Researcher: An arginine in a target loop meets the starting nanobody's CDR1, CDR2 and framework all at once. It belongs to the bacterial cell shape determination protein CcmA.

Target sequence: MKSESDLKIEKLLKKGVKIPNPESIEIGPEVDTNRISGDGVVIYSGCKIFGRSMLILQGSILGYEGPVTIESCQIGPHVELKGGFFRNAVFLKKSSMGSGANVREGTILEEESSGRPPRL

Starting nanobody: QVQLQESGGGLVQAGGSLRLSCAASRSIFSNYIINWYRQPPGMQRELVATITKDGDTLYADSVKGRFTISRDRARNTVYLQMNSLKPEDTGVYYCNANEIVGFRLTDNEYWGQGTQVTVSS

Computed backbone of the complex, before any changes:
């Protein structure tokens, strides 16, 4: 029997989301796949996506440089989250965050011991 | 503090059109993501359309090309224009607003009471 995450991953693939390593990602049970665009979205290895408020608009790319864990974010069109942790935040069109970013409640957190300064 | 009130539902034959309205008690366009959900009989609530504060939209695949979400700033109202309706579109339609403060998507959300849409064959 396929997990709920596996069923959601299948729906995303069918609608056109690019997922190079589908076995490596996790989609939480609260995530509505209708809120993820199938147009130009790419989700790379090891990404974990959670929260009922999660929204990913067209052309956005998650996890190119390292895994992204993300929860309840509005991801605008053509946003690139190269790696890191993101929760309860809004990312405007064409913004980019480098790998190792840590953004919570829409606020760039102070640098963790080895983290990179985030860019919004 | 924000009250949402849906209207415009009703009975319509397949192939017909309806326009749903979601009126807000105060301005919602700079601080909210606005969504339309529907709950078909015996099923869970599902997203139909969303419009961000910046005007970007996303539609469920099942309604893409047939439904249009829009807004009227002067009336503090979001609309869902529903064309080429099918019996599968039958359900209770809910307006929903998610609050944004600065760049934070908060836990505050508001729901309308719902409006019934029935599409007969």

Modeller: That is target Arg35, hydrogen-bonded to binder Asn35. Numbering runs sequentially along each chain, without an antibody scheme. All structures and binding outcomes here are computational estimates, and none has been measured.

Researcher: What does p.Asn98Leu do in CDR3?

Modeller: The modelled interface improves, making this the current lead. Asparagine only grazes target Arg35, while leucine also brushes Ser53 and Gln74. Binder Leu105 replaces Thr52 against target Gln74. A nonpolar side chain may fill this space more comfortably.

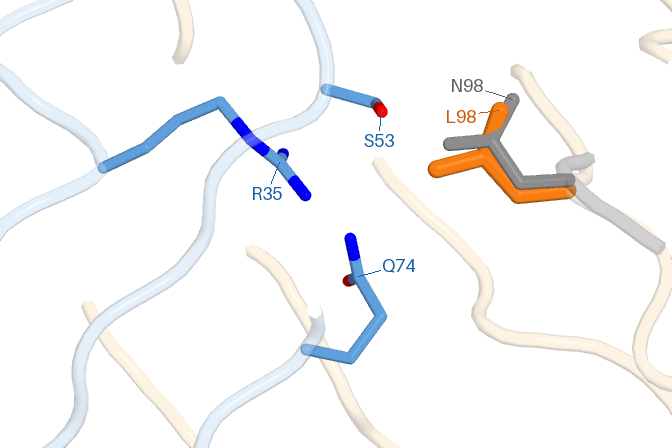
The p.Asn98Leu change near target Arg35, Ser53 and Gln74, with the old side chain gray, the new one orange and target residues blue. Throughout, dashed lines are the polar contacts of just the one model drawn; the text goes by what most predictions agree on, which may be fewer bonds.

Researcher: And p.Leu98Ala?

Modeller: It ranks lower, so leucine stays. Alanine makes no steady contact, and framework Leu47 loses backbone hydrogen bonds to target Asp32 and Asn34. A methyl group seems too short here.

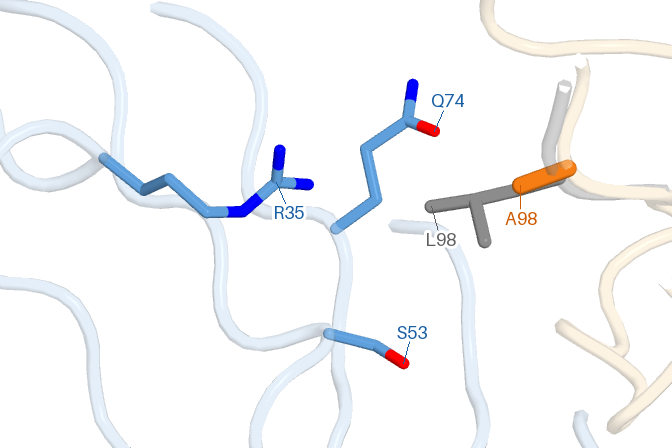
The p.Leu98Ala change near target Arg35, Ser53 and Gln74.

Researcher: What about p.Ile100Leu, also in CDR3?

Modeller: The modelled interface deteriorates sharply, and isoleucine stays. It rests against target Val90, which leucine hardly reaches, and binder Leu47 again loses its backbone bonds. Branching may affect the fit in this design.

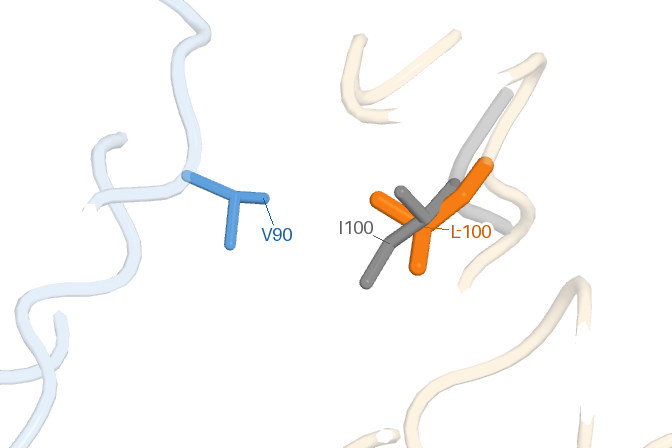
The p.Ile100Leu change beside target Val90.

Researcher: How does p.Thr57Ile fare in CDR2?

Modeller: It ranks higher and joins the current lead. Threonine skims target Leu57, whereas isoleucine has no steady contact. Binder Thr50 now meets target Leu55, so the benefit may be indirect.

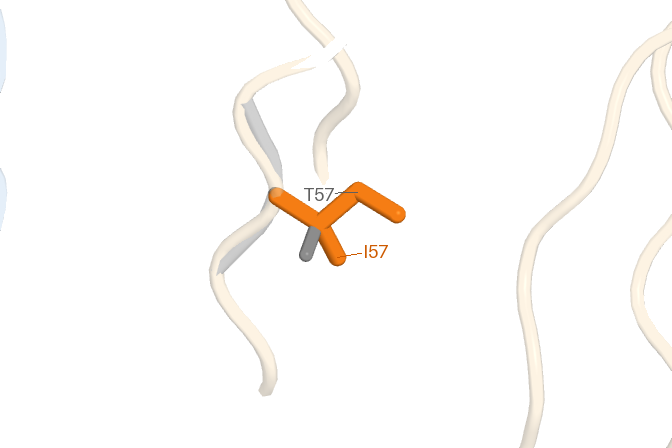
The p.Thr57Ile change, with no target residue close enough to draw.

Researcher: Suppose p.Asn35Glu in CDR1 comes with p.Phe103Tyr and p.Arg104Val in CDR3?

Modeller: That trial ranks far lower and is dropped. Glutamate turns the hydrogen bond with target Arg35 into a salt bridge, and valine keeps arginine's contact with target Glu105. Tyrosine, however, loses phenylalanine's backbone bond to target Val90 and its packing on Leu92. Framework contacts also go, and no single change can be blamed.

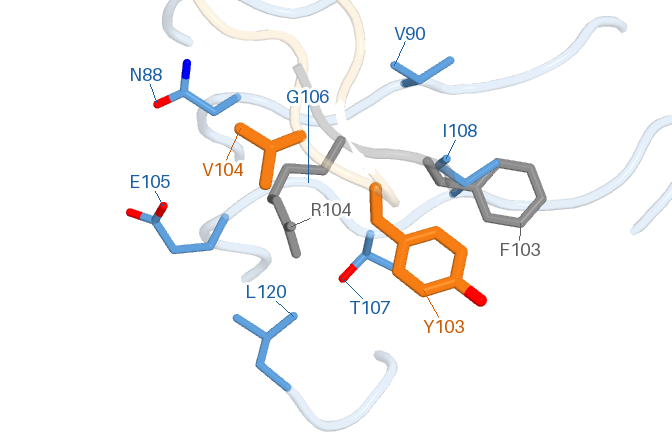
The p.Phe103Tyr and p.Arg104Val changes near target Asn88, Val90 and Glu105.

Researcher: And p.Leu98Glu with p.Phe103Ile and p.Arg104Trp?

Modeller: The modelled interface deteriorates, so none is kept. Glutamate forms a salt bridge with target Arg35, and tryptophan spreads beyond target Glu105 to Asn88 and Ala89. Isoleucine keeps the backbone bond to target Val90 but leaves Leu92, while binder Leu47 and Ala60 lose contacts around target Asn34. The gains apparently fail to offset the losses.

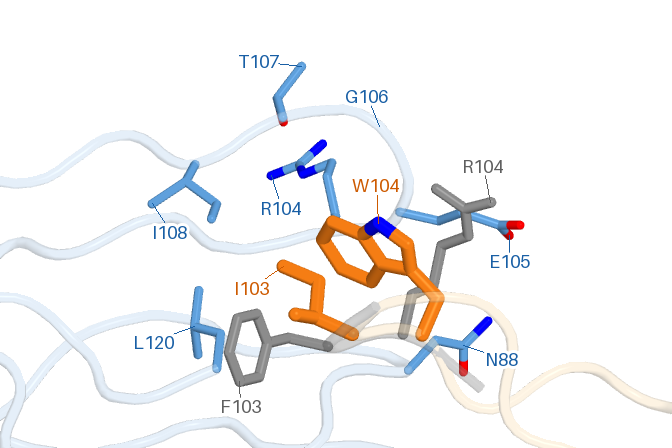
The p.Arg104Trp and p.Phe103Ile changes near target Asn88, Glu105 and Leu120.

Researcher: What happens with p.Asp56Glu in CDR2?

Modeller: The ranking holds about level, and aspartate stays. Both acids lie against target Leu57 and Pro77, so the extra methylene seems tolerated.

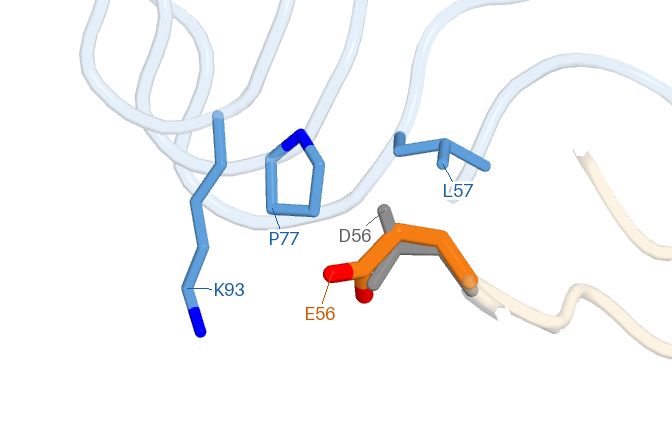
The p.Asp56Glu change near target Leu57, Pro77 and Lys93.

Researcher: How about p.Lys53Arg and p.Asp54Glu in CDR2, plus p.Phe103Leu?

Modeller: The modelled interface improves, and all three enter the current lead. Lysine and aspartate only graze target Leu92. Arginine brushes Val90 too, while the longer glutamate packs against Leu92 and hydrogen-bonds to target Gln74. Leucine keeps phenylalanine's backbone bond and trades target Arg119 for packing on Val90. That hydrophobic patch may be better covered, though the credit cannot be divided.

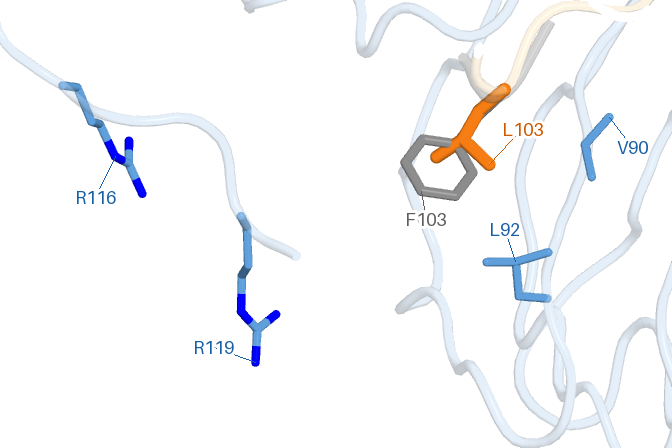
The p.Phe103Leu change near target Val90, Leu92 and Arg119.

Researcher: What does p.Ile33Leu do in CDR1?

Modeller: It ranks about the same and is not adopted. Contact moves from target Gln74 to Leu55, and binder Leu58 and Leu98 lose some packing, seemingly an even trade.

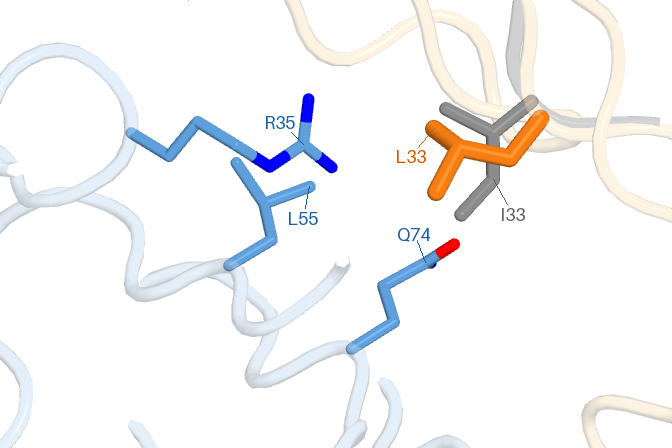
The p.Ile33Leu change near target Arg35, Leu55 and Gln74.

Researcher: And p.Ile33Tyr with p.Asp56Thr and p.Leu58Asn in CDR2?

Modeller: The trial ranks much lower and is discarded. No reliable binding arrangement emerges, so the new contacts are unknown. The original residues cover target Gln74, Leu57, Pro77 and the stretch from Arg35 to Ser37. Disturbing them together may remove too much support.

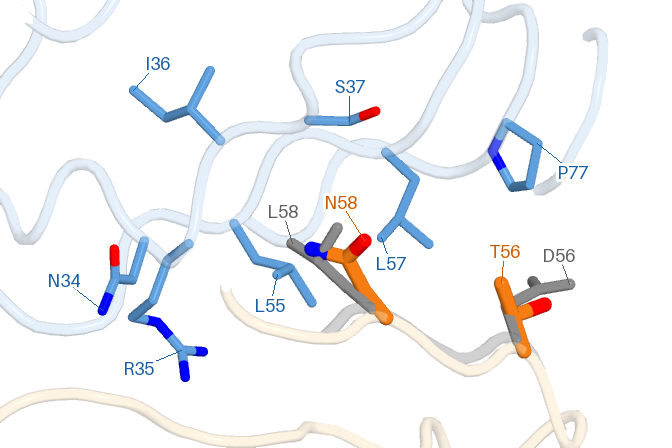
The p.Leu58Asn and p.Asp56Thr changes, laid onto the earlier design's pose, near target Arg35, Ser37, Leu57 and Pro77.

Researcher: What does p.Ile100Leu do on the current lead?

Modeller: This time the ranking barely moves, and isoleucine remains. Leucine again loosens contact with target Val90, brushing Gln74 as well, but binder Leu47 keeps its bonds. The earlier penalty appears to depend on the surrounding sequence.

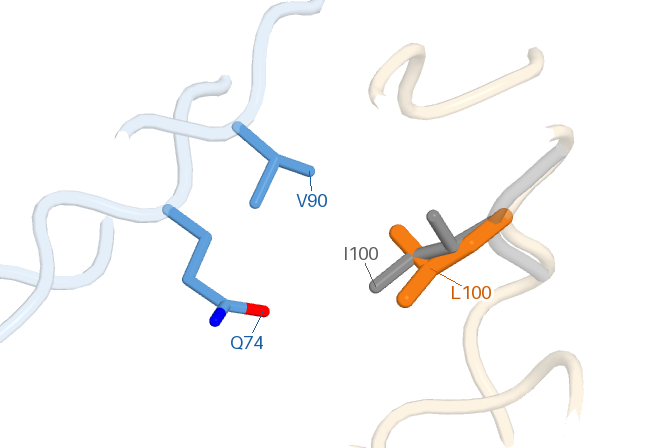
The p.Ile100Leu change near target Gln74 and Val90.

Researcher: How does p.Asp56Ile fare?

Modeller: The modelled interface deteriorates severely, so aspartate stays. Isoleucine might seem suited to aspartate's nonpolar neighbours, target Leu57 and Pro77, yet the complex cannot be placed with confidence. Since glutamate is tolerated, charge or polarity may matter.

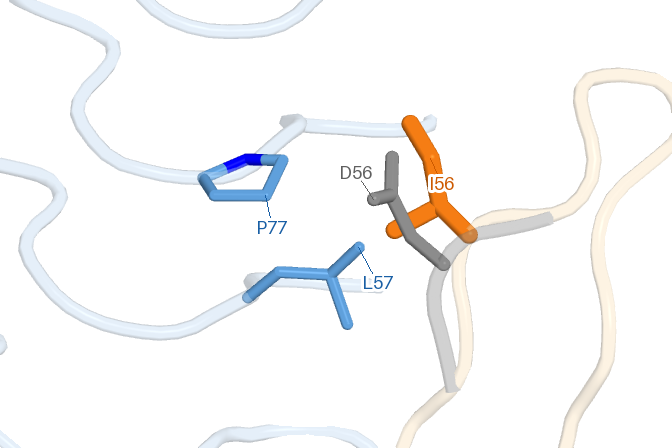
The p.Asp56Ile change near target Leu57 and Pro77.

Researcher: And p.Leu105Ile in CDR3?

Modeller: There is little difference in rank, and leucine is retained. Both pack on target Asn88 and bond to its backbone. Isoleucine adds target Cys73, Gln74 and Val90, while binder Leu98 leaves target Ser53. The shared backbone bond may matter more than extra packing.

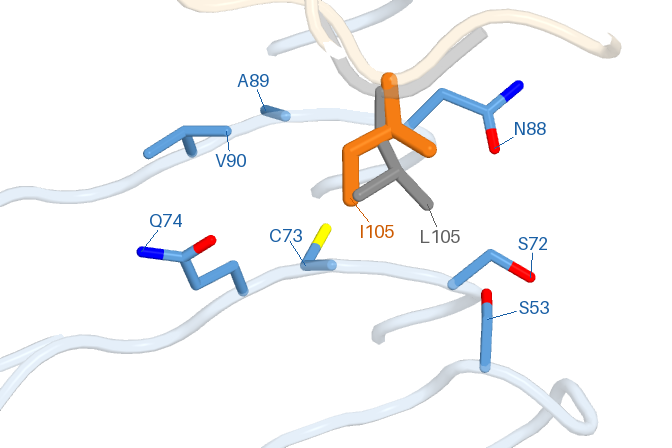
The p.Leu105Ile change near target Cys73, Gln74, Asn88 and Val90.

Researcher: What about p.Glu54Ser, p.Leu98Gln and p.Ile100Gln together?

Modeller: They rank lower and are set aside. Serine loses glutamate's hydrogen bond to target Gln74 and its packing on Leu92. Gln98 only skims target Ser53, where leucine packs, although Gln100 still meets target Val90. Shorter reach and reduced hydrophobicity could both contribute.

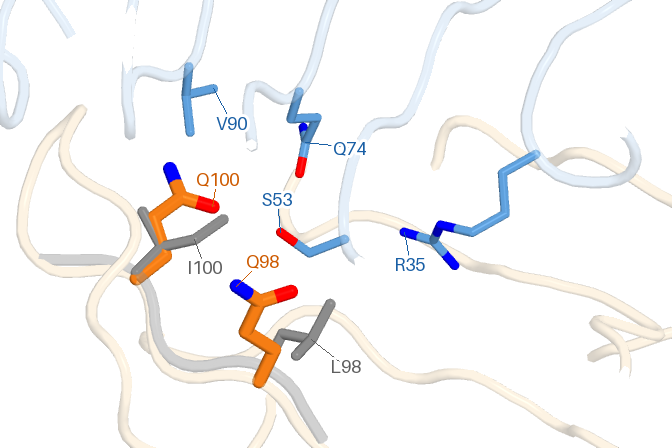
The p.Ile100Gln and p.Leu98Gln changes near target Arg35, Ser53, Gln74 and Val90.

Researcher: And p.Ile33Thr with p.Leu103Pro and p.Arg104Tyr?

Modeller: The modelled interface is roughly unchanged, as the current lead stays in place. Threonine hydrogen-bonds to target Gln74 instead of packing there, while binder Glu54 loses its own bond. Proline gives up packing on target Val90 and Leu92 but retains the backbone bond. Tyrosine leaves target Glu105 for light contacts around Asn88. These side chains seem replaceable, at least in combination.

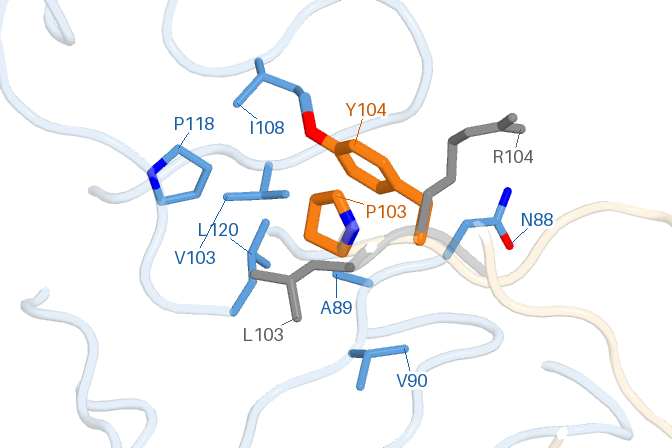
The p.Leu103Pro and p.Arg104Tyr changes near target Asn88, Ala89 and Val90.

Researcher: What does p.Asp56Leu do?

Modeller: It ranks far lower and is rejected. Leucine keeps target Leu57, leaves Pro77 and reaches Leu55, Gln74, Gly76 and Leu92, but the nanobody shifts. Binder Tyr37 loses its hydrogen bond to target Arg35, and binder Leu47 its bond to target Asp32. Burying a hydrophobic group here may pull the interface out of register.

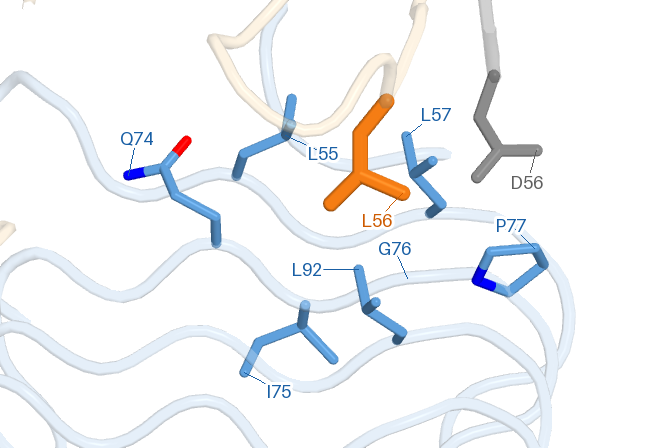
The p.Asp56Leu change near target Leu55, Leu57, Gln74 and Pro77.

Researcher: How does p.Ile33Asn compare?

Modeller: It ranks about level, so isoleucine stays. A hydrogen bond replaces packing on target Gln74, and binder Leu98 leaves target Ser53. This position seems to accept either chemistry.

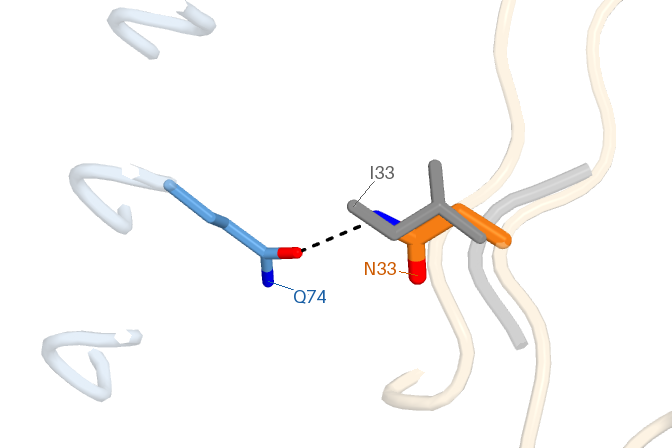
The p.Ile33Asn change beside target Gln74.

Researcher: Which design comes out best overall?

Modeller: The one carrying p.Lys53Arg, p.Asp54Glu, p.Thr57Ile, p.Asn98Leu and p.Phe103Leu. It ranks far higher than the start, with a confidently predicted interface.

Final nanobody: QVQLQESGGGLVQAGGSLRLSCAASRSIFSNYIINWYRQPPGMQRELVATITREGDILYADSVKGRFTISRDRARNTVYLQMNSLKPEDTGVYYCNALEIVGLRLTDNEYWGQGTQVTVSS

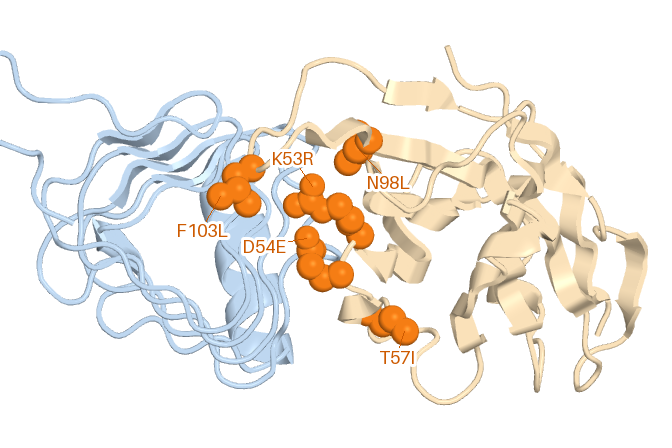
The whole final complex, with the target pale blue, the binder pale orange and side chains that differ from the start as orange spheres.

Researcher: What does this target want from a binder?

Modeller: The predictions favor holding two regions together. Around target Arg35, binder Asn35 and Tyr37 supply hydrogen bonds, Leu58 packs, and Leu47 bonds through its backbone to target Asp32 and Asn34. In the other region, binder residues 103 and 105 make backbone bonds with target Val90 and Asn88. Binder Glu109 adds a salt bridge to target Arg52, though no trial tests it.

Among binder side chains, the predictions favor leucine at 98, isoleucine at 57 and an acid at 56. Arg53, Glu54 and Leu103 are favored as a group around target Val90 and Leu92. Isoleucine is the safer choice at 100, while 33 accepts modestly sized polar or nonpolar residues. Avoid alanine at 98, isoleucine or leucine at 56, and extra salt bridges or packing that come at the expense of the framework's hydrogen bonds.